What a PadR family transcriptional regulator asks of a nanobody

The target was a PadR family transcriptional regulator from Alphaproteobacteria, and the sequence used may be a single domain of it: MTRTRVPSPQTKKILSALLDEGDRGDYGYELIRRLGIKSGTLYPILMRLADQGFMEAEWRDPSPPGRPPRQVYRLTARGVELARQNPPELGRNVRASTGPATA
The binder was a nanobody, numbered here sequentially along its chain, and its starting sequence was: QVQLQESGGGLVQPGGSLRLSCAASGRTFSDDIRSWFRQAPGKEREFVATALGSGGLTFYADSVQGRFTVSRDNAKNTVYLQMNSLKPEDTAVYYCAIEVAIGIGEYEGYWGQGTQVTVSS

Computed backbone of the complex, before any changes:
């Protein structure tokens, strides 16, 4: 099923960050730290991306051993296509857009 | 038309366990997103855990990973949160939420009334 929609600016930033990491993926806390996005904003976006088949998660054991495993997030093939079609805006935007994202 | 009924909250000592339940009624969803959030006094509501309706994927906040387990029973239209090794900082009102796709890239959300969890030494 093909969906036609315009991701929000925050979603575009998350997609770009995951695209850069490729198959290795990225941690939730790292996305929060790097992008300046709080958990209450990040995780709903990740959940919707996963629900739509654009993203997946995997458990990964930390290094060093003895700490709980953490989830790593990465784009699916469909998610890579979505990310490539929706690059982020240049980094001059203020913290958040208040409307639907438009390309 | 969608109703969420939360249960299982209460008072527990540190290191203890609780299991929260959230039963949904009114509609049956095949591809919904079921989540737990919590809000402690004086703090913003924060994400806790999510169970997707398909694929068995789950998501957890870093603060609860390894201690909390989210699961769902689609036949009972219910999502669960098993909370182990509870700490005083887990004290909060826990909210169940459902998100349902209603169009291309569009979601509608439903919230429960919340259930209090108190972890007191």
């Amino acid at each position: 099923m093909t969906r036609t929609r315009v991701p929000s600016p925050q979603t575009k930033k998350i997609l770009s960050a995951l695209l850069d990491e490729g198959d290795r993926g990225d941690y939730g806390y790292e996305l929060i730290r790097r992008l300046g996005i709080k958990s209450g904003t990040l995780y709903p976006i990740l959940m919707r991306l996963a629900d739509q088949g654009f993203m997946e998660a995997e458990w990964r054991d930390p290094s060093p051993p003895g700490r709980p495993p953490r989830q790593v997030y990465r784009l699916t093939a469909r998610g890579v296509e979505l990310a490539r079609q929706n690059p982020p805006e240049l980094g001059r935007n203020v913290r958040a857009s208040t409307g639907p994202a438009t390309a | 038309q969608v109703q969420l009924q939360e249960s299982g909250g209460g008072l527990v000592q540190p290191g203890g366990s609780l299991r929260l339940s959230c039963a949904a009624s009114g509609r049956t969803f095949s591809d919904d997103i079921r989540s737990w959030f919590r809000q402690a006094p004086g703090k913003e509501r924060e994400f806790v855990a999510t169970a997707l309706g398909s694929g068995g994927l789950t998501f957890y906040a870093d603060s609860v990973q390894g201690r909390f387990t989210v699961s769902r029973d689609n036949a009972k239209n219910t999502v669960y949160l098993q909370m182990n090794s509870l700490k005083p900082e887990d004290t909060a009102v826990y909210y169940c939420a459902i998100e349902v796709a209603i169009g291309i890239g569009e979601y509608e959300g439903y919230w429960g009334q919340g259930t209090q969890v108190t972890v007191s030494s």
Every structure and every change in binding described here was computed; none was measured at the bench.

The first variant carried two mutations, L52V and Y107E, and it was predicted to bind far worse than the reference, which at this point was the starting design. Leu52 sits in CDR2 and had rested against the target's Ala50 and Asp51. Tyr107 sits in CDR3, where it lay against Arg48, Asp51 and Gln52 and hydrogen-bonded to Asp51. The model could not place the variant reliably, so its new contacts cannot be read. A likely problem is the glutamate, which would bring a negative charge towards Asp51, also negative, but the two mutations were not separated. The reference stayed as it was.

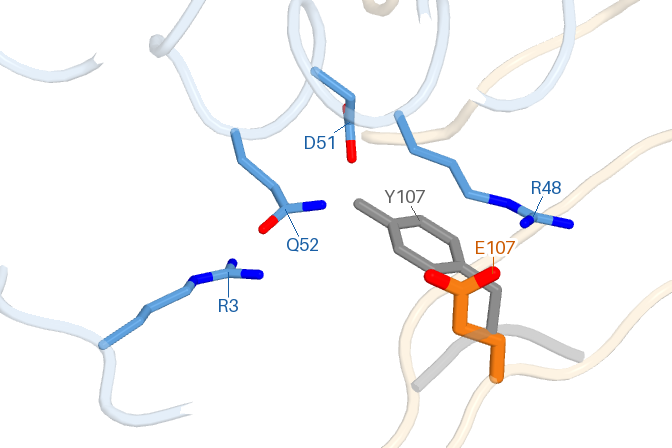
Close-up of Y107E, with the variant laid onto the earlier design's pose: old side chain gray, new one orange, and target residues Arg3, Arg48, Asp51 and Gln52 blue. Dashes in these pictures mark polar contacts in a single prediction; the discussion ignores those that don't recur across predictions.

Next came D31K together with F59H, and this variant was predicted to bind about as well as the reference. Asp31, in CDR1, had sat close to the target's Asp51, two negative charges side by side. Lysine in its place lay against Asp51 and hydrogen-bonded to that residue's backbone. In CDR2, Phe59 had packed against Met47, Ala50, Met55 and Tyr73; histidine kept Met47 and Tyr73, added Tyr43 and Gln71, and formed hydrogen bonds to Gln71 and Tyr73. On paper these are gains, yet the prediction hardly moved, and the contacts do not say why. The mutations were not carried forward.

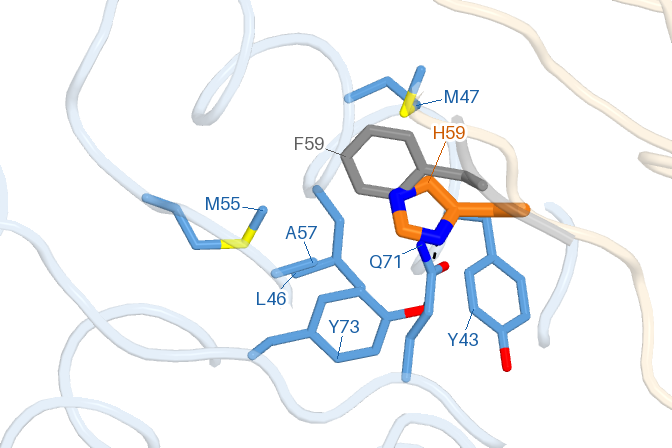
Close-up of F59H, with target residues Tyr43, Leu46, Met47, Met55, Ala57, Gln71 and Tyr73.

The third variant returned to position 59 with F59L and added G109A in CDR3. It was a better predicted binder than the reference, and both mutations were kept. Leu59 packed against Tyr43, Met47 and Tyr73, giving up the phenylalanine's contacts with Ala50 and Met55. Nearby, the binder's Leu52 now also reached Met47. Residue 109 had no steady contact with the target before or after. A smaller nonpolar side chain may simply suit this greasy surface better, but the pair was tested together, so neither mutation can claim the gain alone.

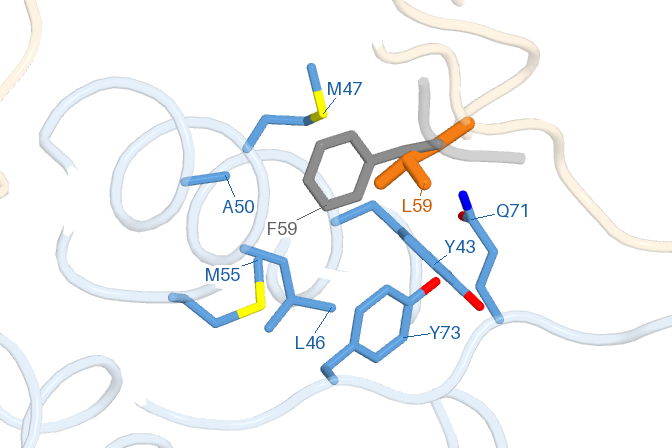
Close-up of F59L, with target residues Tyr43, Leu46, Met47, Ala50, Met55, Gln71 and Tyr73.

With that new reference in place, D31L was tried on its own, and it came out level in predicted binding. The mutation removed the negative charge facing the target's Asp51, but Leu31 made no steady contact in its place. The like charges at this spot probably cost little to begin with, which would also fit the flat result when lysine was placed here alongside F59H. Asp31 remained in the reference.

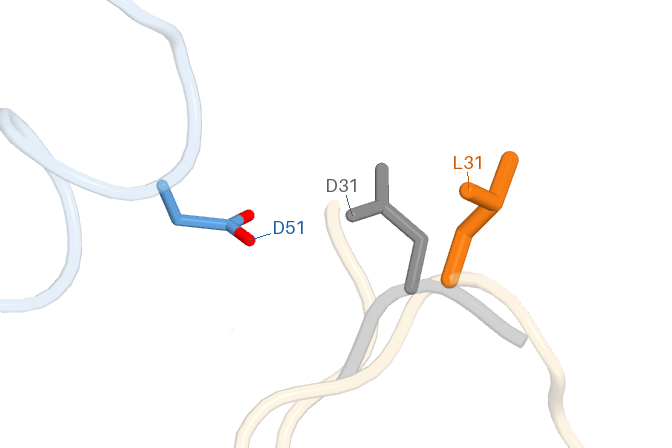
Close-up of D31L, with target residue Asp51.

I33R followed, and it scored far below the reference in predicted binding. Ile33, in CDR1, had packed against the target's Met47, Arg48 and Asp51. With arginine there, the model no longer gave a trustworthy placement. Asp51 might have welcomed a positive charge, but Arg48 is positive too and Met47 is nonpolar, so a long charged side chain was probably a poor exchange for a compact greasy one. Ile33 stayed.

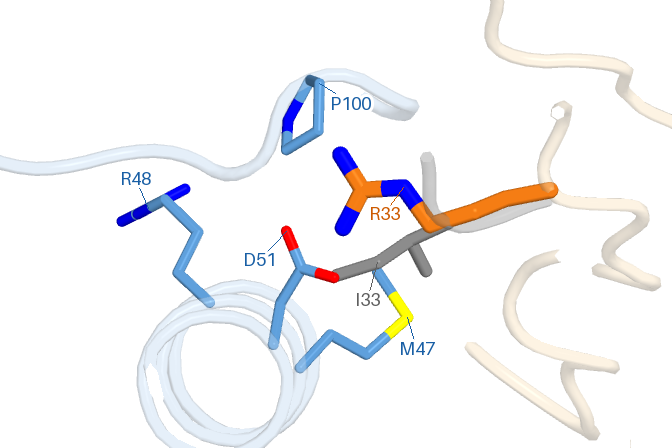
Close-up of I33R, with target residues Met47, Arg48, Asp51 and Pro100.

The same position was then tested more gently, with I33L, alongside T58Q in CDR2. Predicted binding was essentially unchanged. Leu33 kept all three of isoleucine's contacts, with Met47, Arg48 and Asp51, as one might expect from two nonpolar side chains of similar size. Residue 58 held its hydrogen bond to the target's Gln71 through its own backbone, with glutamine as with threonine. Neither mutation was adopted.

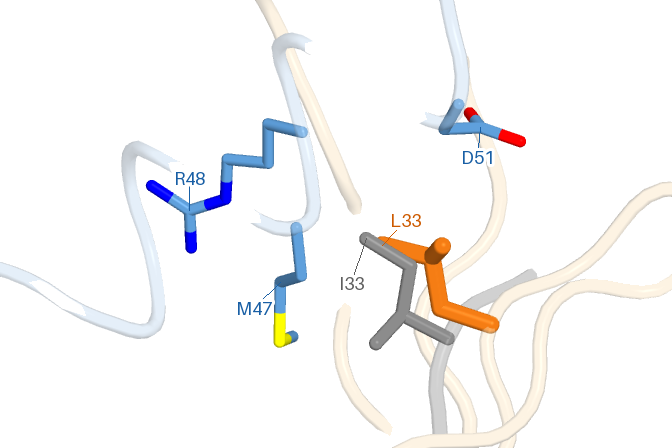
Close-up of I33L, with target residues Met47, Arg48 and Asp51.

E99K reversed a charge in CDR3, and the variant was predicted to bind worse than the reference. Glu99 had formed a salt bridge with the target's Arg48. Lys99 packed against Met47 instead, and the whole pose shifted: Ile33 lost its contact with Arg48, Leu52 lost Met47, and the binder's Glu44 lost a salt bridge with the target's Lys38. Placing one positive charge near another is the likeliest reason, although the shift makes it hard to trace the effect to a single contact. Glu99 was retained.

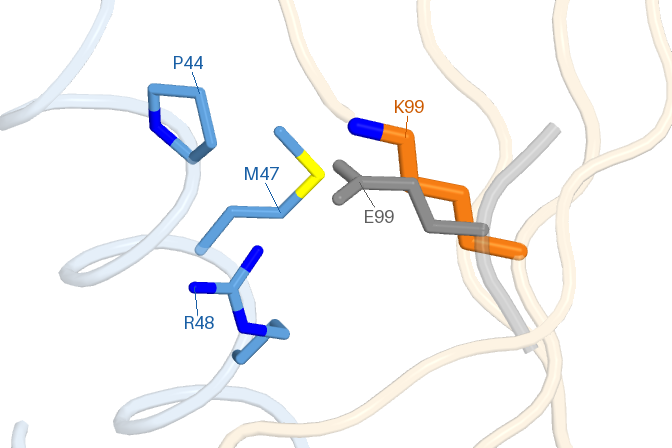
Close-up of E99K, with target residues Pro44, Met47 and Arg48.

T58L went back to the CDR2 position where glutamine had just been tried, and it too was predicted to bind about as well as the reference. The hydrogen bond to the target's Gln71 survived once more. Because that bond is made by the binder's backbone, the side chain probably matters little here, whether it is threonine, glutamine or leucine. Some neighbouring contacts were traded, with Leu59 reaching Leu46 while Leu52 let go of Met47, and the balance came out even. Thr58 stayed in the reference.

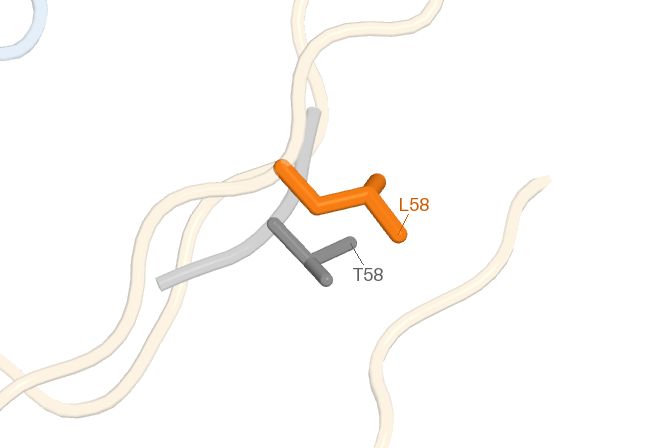
Close-up of T58L, where no target residue is close enough to be drawn.

G105L put a side chain where CDR3 had none, and the result was a better predicted binder than the reference. Gly105 had contributed only a hydrogen bond from its backbone to the target's Gln52. Leu105 kept that bond and also packed against Pro7, Arg48, Leu49 and Phe54. Several of these are nonpolar, so the gain plausibly came from covering a greasy patch that glycine had left bare. G105L was the only mutation in the variant, so the improvement belongs to it, and it joined the reference.

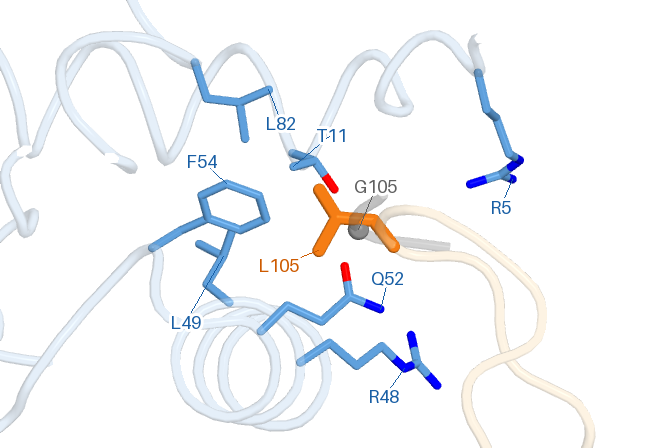
Close-up of G105L, with target residues Arg5, Thr11, Arg48, Leu49, Gln52, Phe54 and Leu82.

Then came Y107W, which also scored above the reference in predicted binding. Tyr107 had packed against the target's Arg48, Asp51 and Gln52, with hydrogen bonds to Asp51 and Gln52. Trp107 still packed against Arg48 and Gln52 and still hydrogen-bonded to Asp51, but it gave up the bond to Gln52. Close by, Leu105 exchanged Arg48 and Leu49 for Arg5 and Leu82. The count of direct contacts does not explain the gain; the larger aromatic surface of tryptophan may. Trp107 became part of the reference.

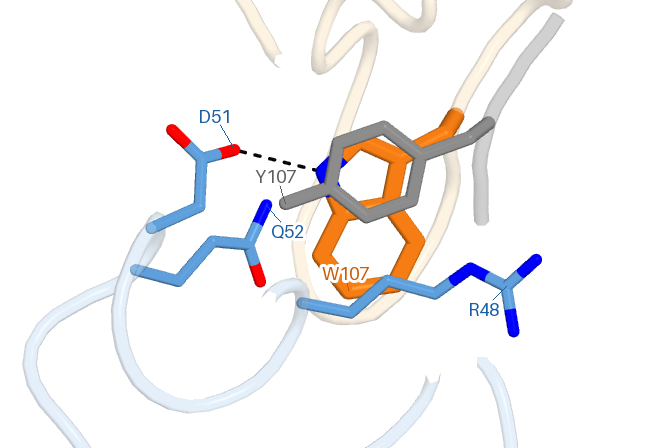
Close-up of Y107W, with target residues Arg48, Asp51 and Gln52.

T50F and L105E were tried as a pair, and the variant was predicted to bind far worse. Thr50, in CDR2, had packed against the target's Met47. Leu105 had been lying against Arg5, Pro7, Phe54 and Leu82, with its backbone bonded to Gln52. No dependable pose emerged for the variant, so what replaced these contacts is unknown. Glutamate might have found Arg5, but it would also have set a charge against the nonpolar Pro7, Phe54 and Leu82, which is a reasonable suspicion for the loss. The larger side chain at 50 could have contributed as well. Both mutations were dropped.

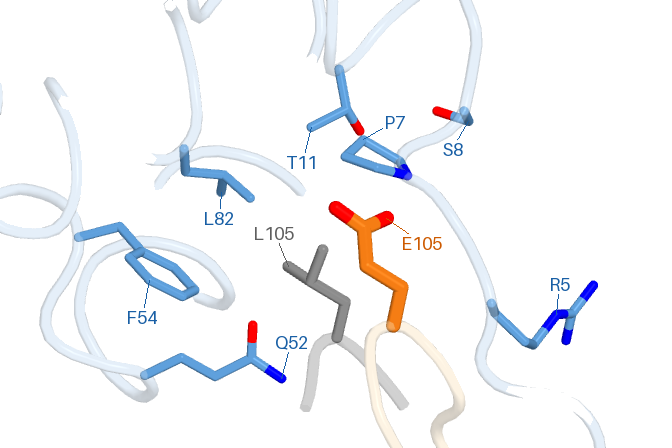
Close-up of L105E, with target residues Arg5, Pro7, Ser8, Thr11, Gln52, Phe54 and Leu82.

L52P, a single mutation in CDR2, made a far poorer predicted binder than the reference. Leu52 had packed against the target's Met47 and Asp51, while Pro52 made no steady contact at all. The damage spread: Leu57 moved from Met47 to Glu56, Phe47 in the framework lost Pro44, and Leu105 lost Arg5. This combined loss of contacts is the probable reason, more than anything at position 52 alone. Leu52 was kept for the time being.

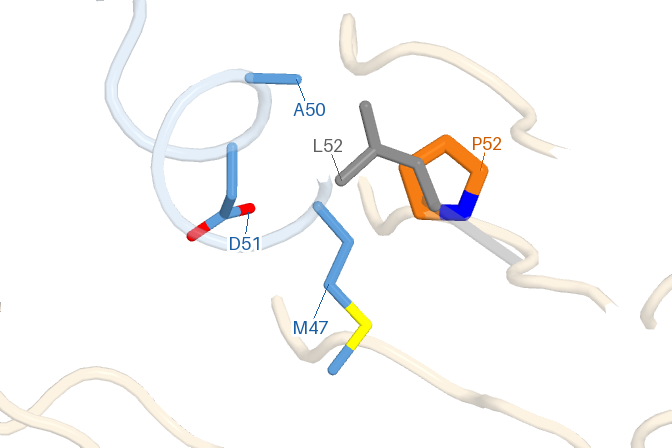
Close-up of L52P, with target residues Met47, Ala50 and Asp51.

Position 52 came up again in L52S, this time paired with E99Q, and the variant was predicted to bind better than the reference. Ser52 held on to Met47 but lost Asp51. Gln99 no longer had the salt bridge with Arg48 and made only marginal contact with it. Elsewhere, the binder's Glu106 lost a salt bridge with the target's Arg3. The contacts therefore grew fewer while the prediction improved, and they do not explain why. Nor can the gain be divided between the two mutations. Both were carried forward.

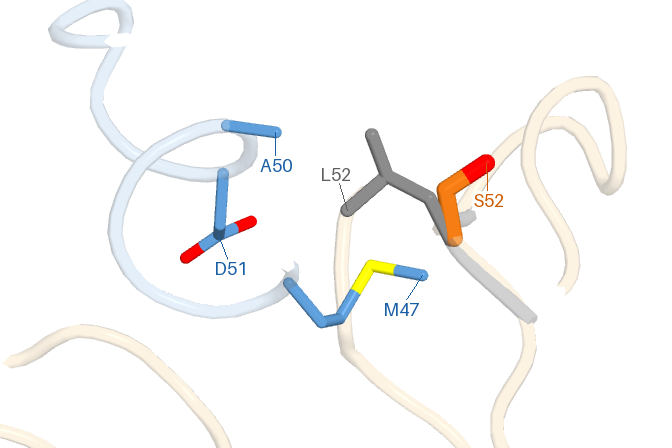
Close-up of L52S, with target residues Met47, Ala50 and Asp51.

G103N and E106W changed two CDR3 residues at once, and this variant scored far below the reference in predicted binding. Gly103 had used its backbone to hydrogen-bond to the target's Gln52; Asn103 instead used its side chain to bond to the backbone of Thr4. Glu106 had packed against Arg5 and formed a salt bridge with it, whereas Trp106 packed against Arg3. The pose shifted, and Ser52 lost Met47. Giving up a negative charge opposite an arginine is a plausible cause, though the asparagine may share the blame. The reference was unchanged.

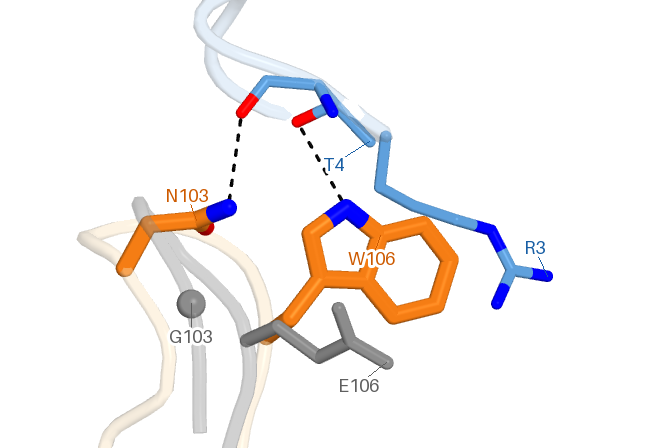
Close-up of E106W and G103N, with the old binder laid onto the new pose and target residues Arg3 and Thr4.

A101L came with W107Y, which put the original tyrosine back, and the pair was predicted to bind worse than the reference. Residue 101, in CDR3, had only grazed Asp51 and Gln52, and as leucine it just grazed Gln52. Tyr107 packed against Arg48 and hydrogen-bonded to both Asp51 and Gln52, one bond more than tryptophan had made. Losing the larger aromatic surface may again outweigh that extra bond, in line with the earlier gain from Y107W, but A101L could also have played a part. Trp107 and Ala101 stayed.

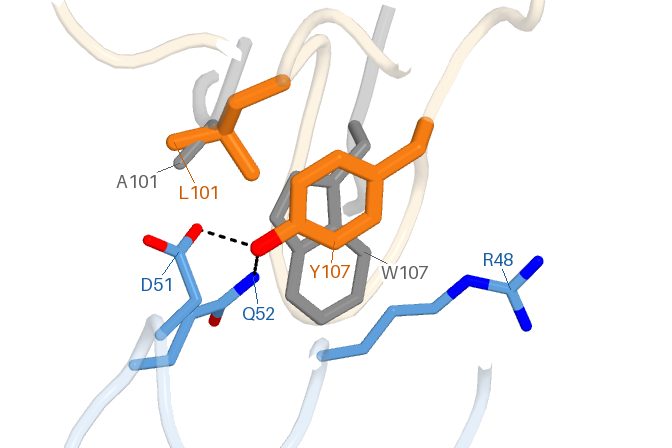
Close-up of W107Y and A101L, with target residues Arg48, Asp51 and Gln52.

The last variant carried I33F, and it was predicted to bind far worse than the reference. Phe33 still packed against the target's Met47 and Asp51 but lost Arg48. Around it, Phe47 lost Gly40 and Pro44, and Ser52 lost Met47. The side chain remained nonpolar, so size is the likelier difficulty: the larger ring may have pushed its neighbours out of place. Ile33 was kept.

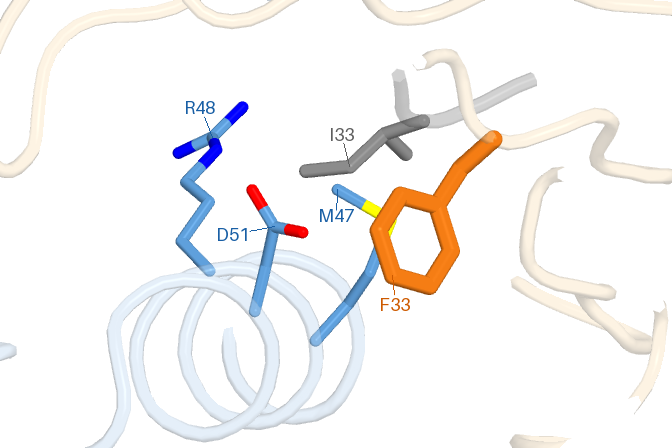
Close-up of I33F, with target residues Met47, Arg48 and Asp51.

The best design overall was therefore the reference set by L52S and E99Q. It carried six mutations relative to the start, L52S, F59L, E99Q, G105L, Y107W and G109A, and was predicted to bind far better than the starting design. Its sequence was: QVQLQESGGGLVQPGGSLRLSCAASGRTFSDDIRSWFRQAPGKEREFVATASGSGGLTLYADSVQGRFTVSRDNAKNTVYLQMNSLKPEDTAVYYCAIQVAIGILEWEAYWGQGTQVTVSS

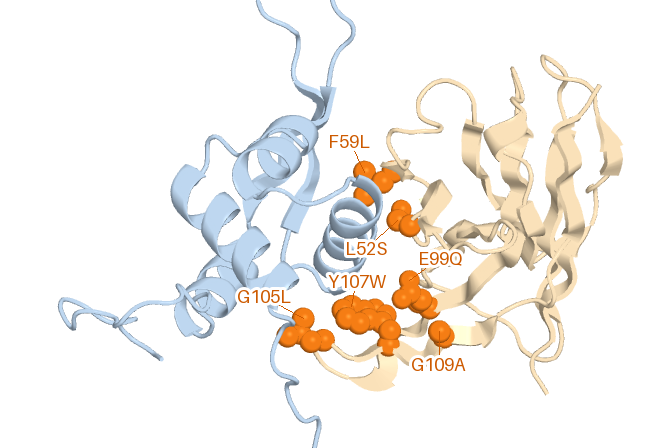
The whole final complex, with the target pale blue, the binder pale orange, and the side chains that differ from the start shown as orange spheres.

What, then, did this target want from a binder? The predictions favored a nonpolar centre built around the target's Met47. At position 33 they favored a mid-sized aliphatic side chain: isoleucine and leucine were about equal, while arginine and phenylalanine were both far worse. At 59, leucine looked like a good choice, with the caution that it arrived together with G109A.

In CDR3, the clearest single gains came from leucine at 105, which covered the greasy patch around Pro7, Phe54 and Leu82, and from tryptophan at 107, which packed against Arg48 and Gln52 while bonding to Asp51. An acid looked unwise at either place, although each glutamate was tested alongside another mutation. Glu106, opposite Arg5, seemed worth keeping, with similar doubt, because its replacement was tried only together with G103N.

Near Arg48, the predictions warned against a positive charge at 99. Neutral glutamine was acceptable there, at least in company with Ser52. Position 52 accepted serine in that same pairing but not proline. Positions 31 and 58 were forgiving, and effort spent on their side chains would probably bring little.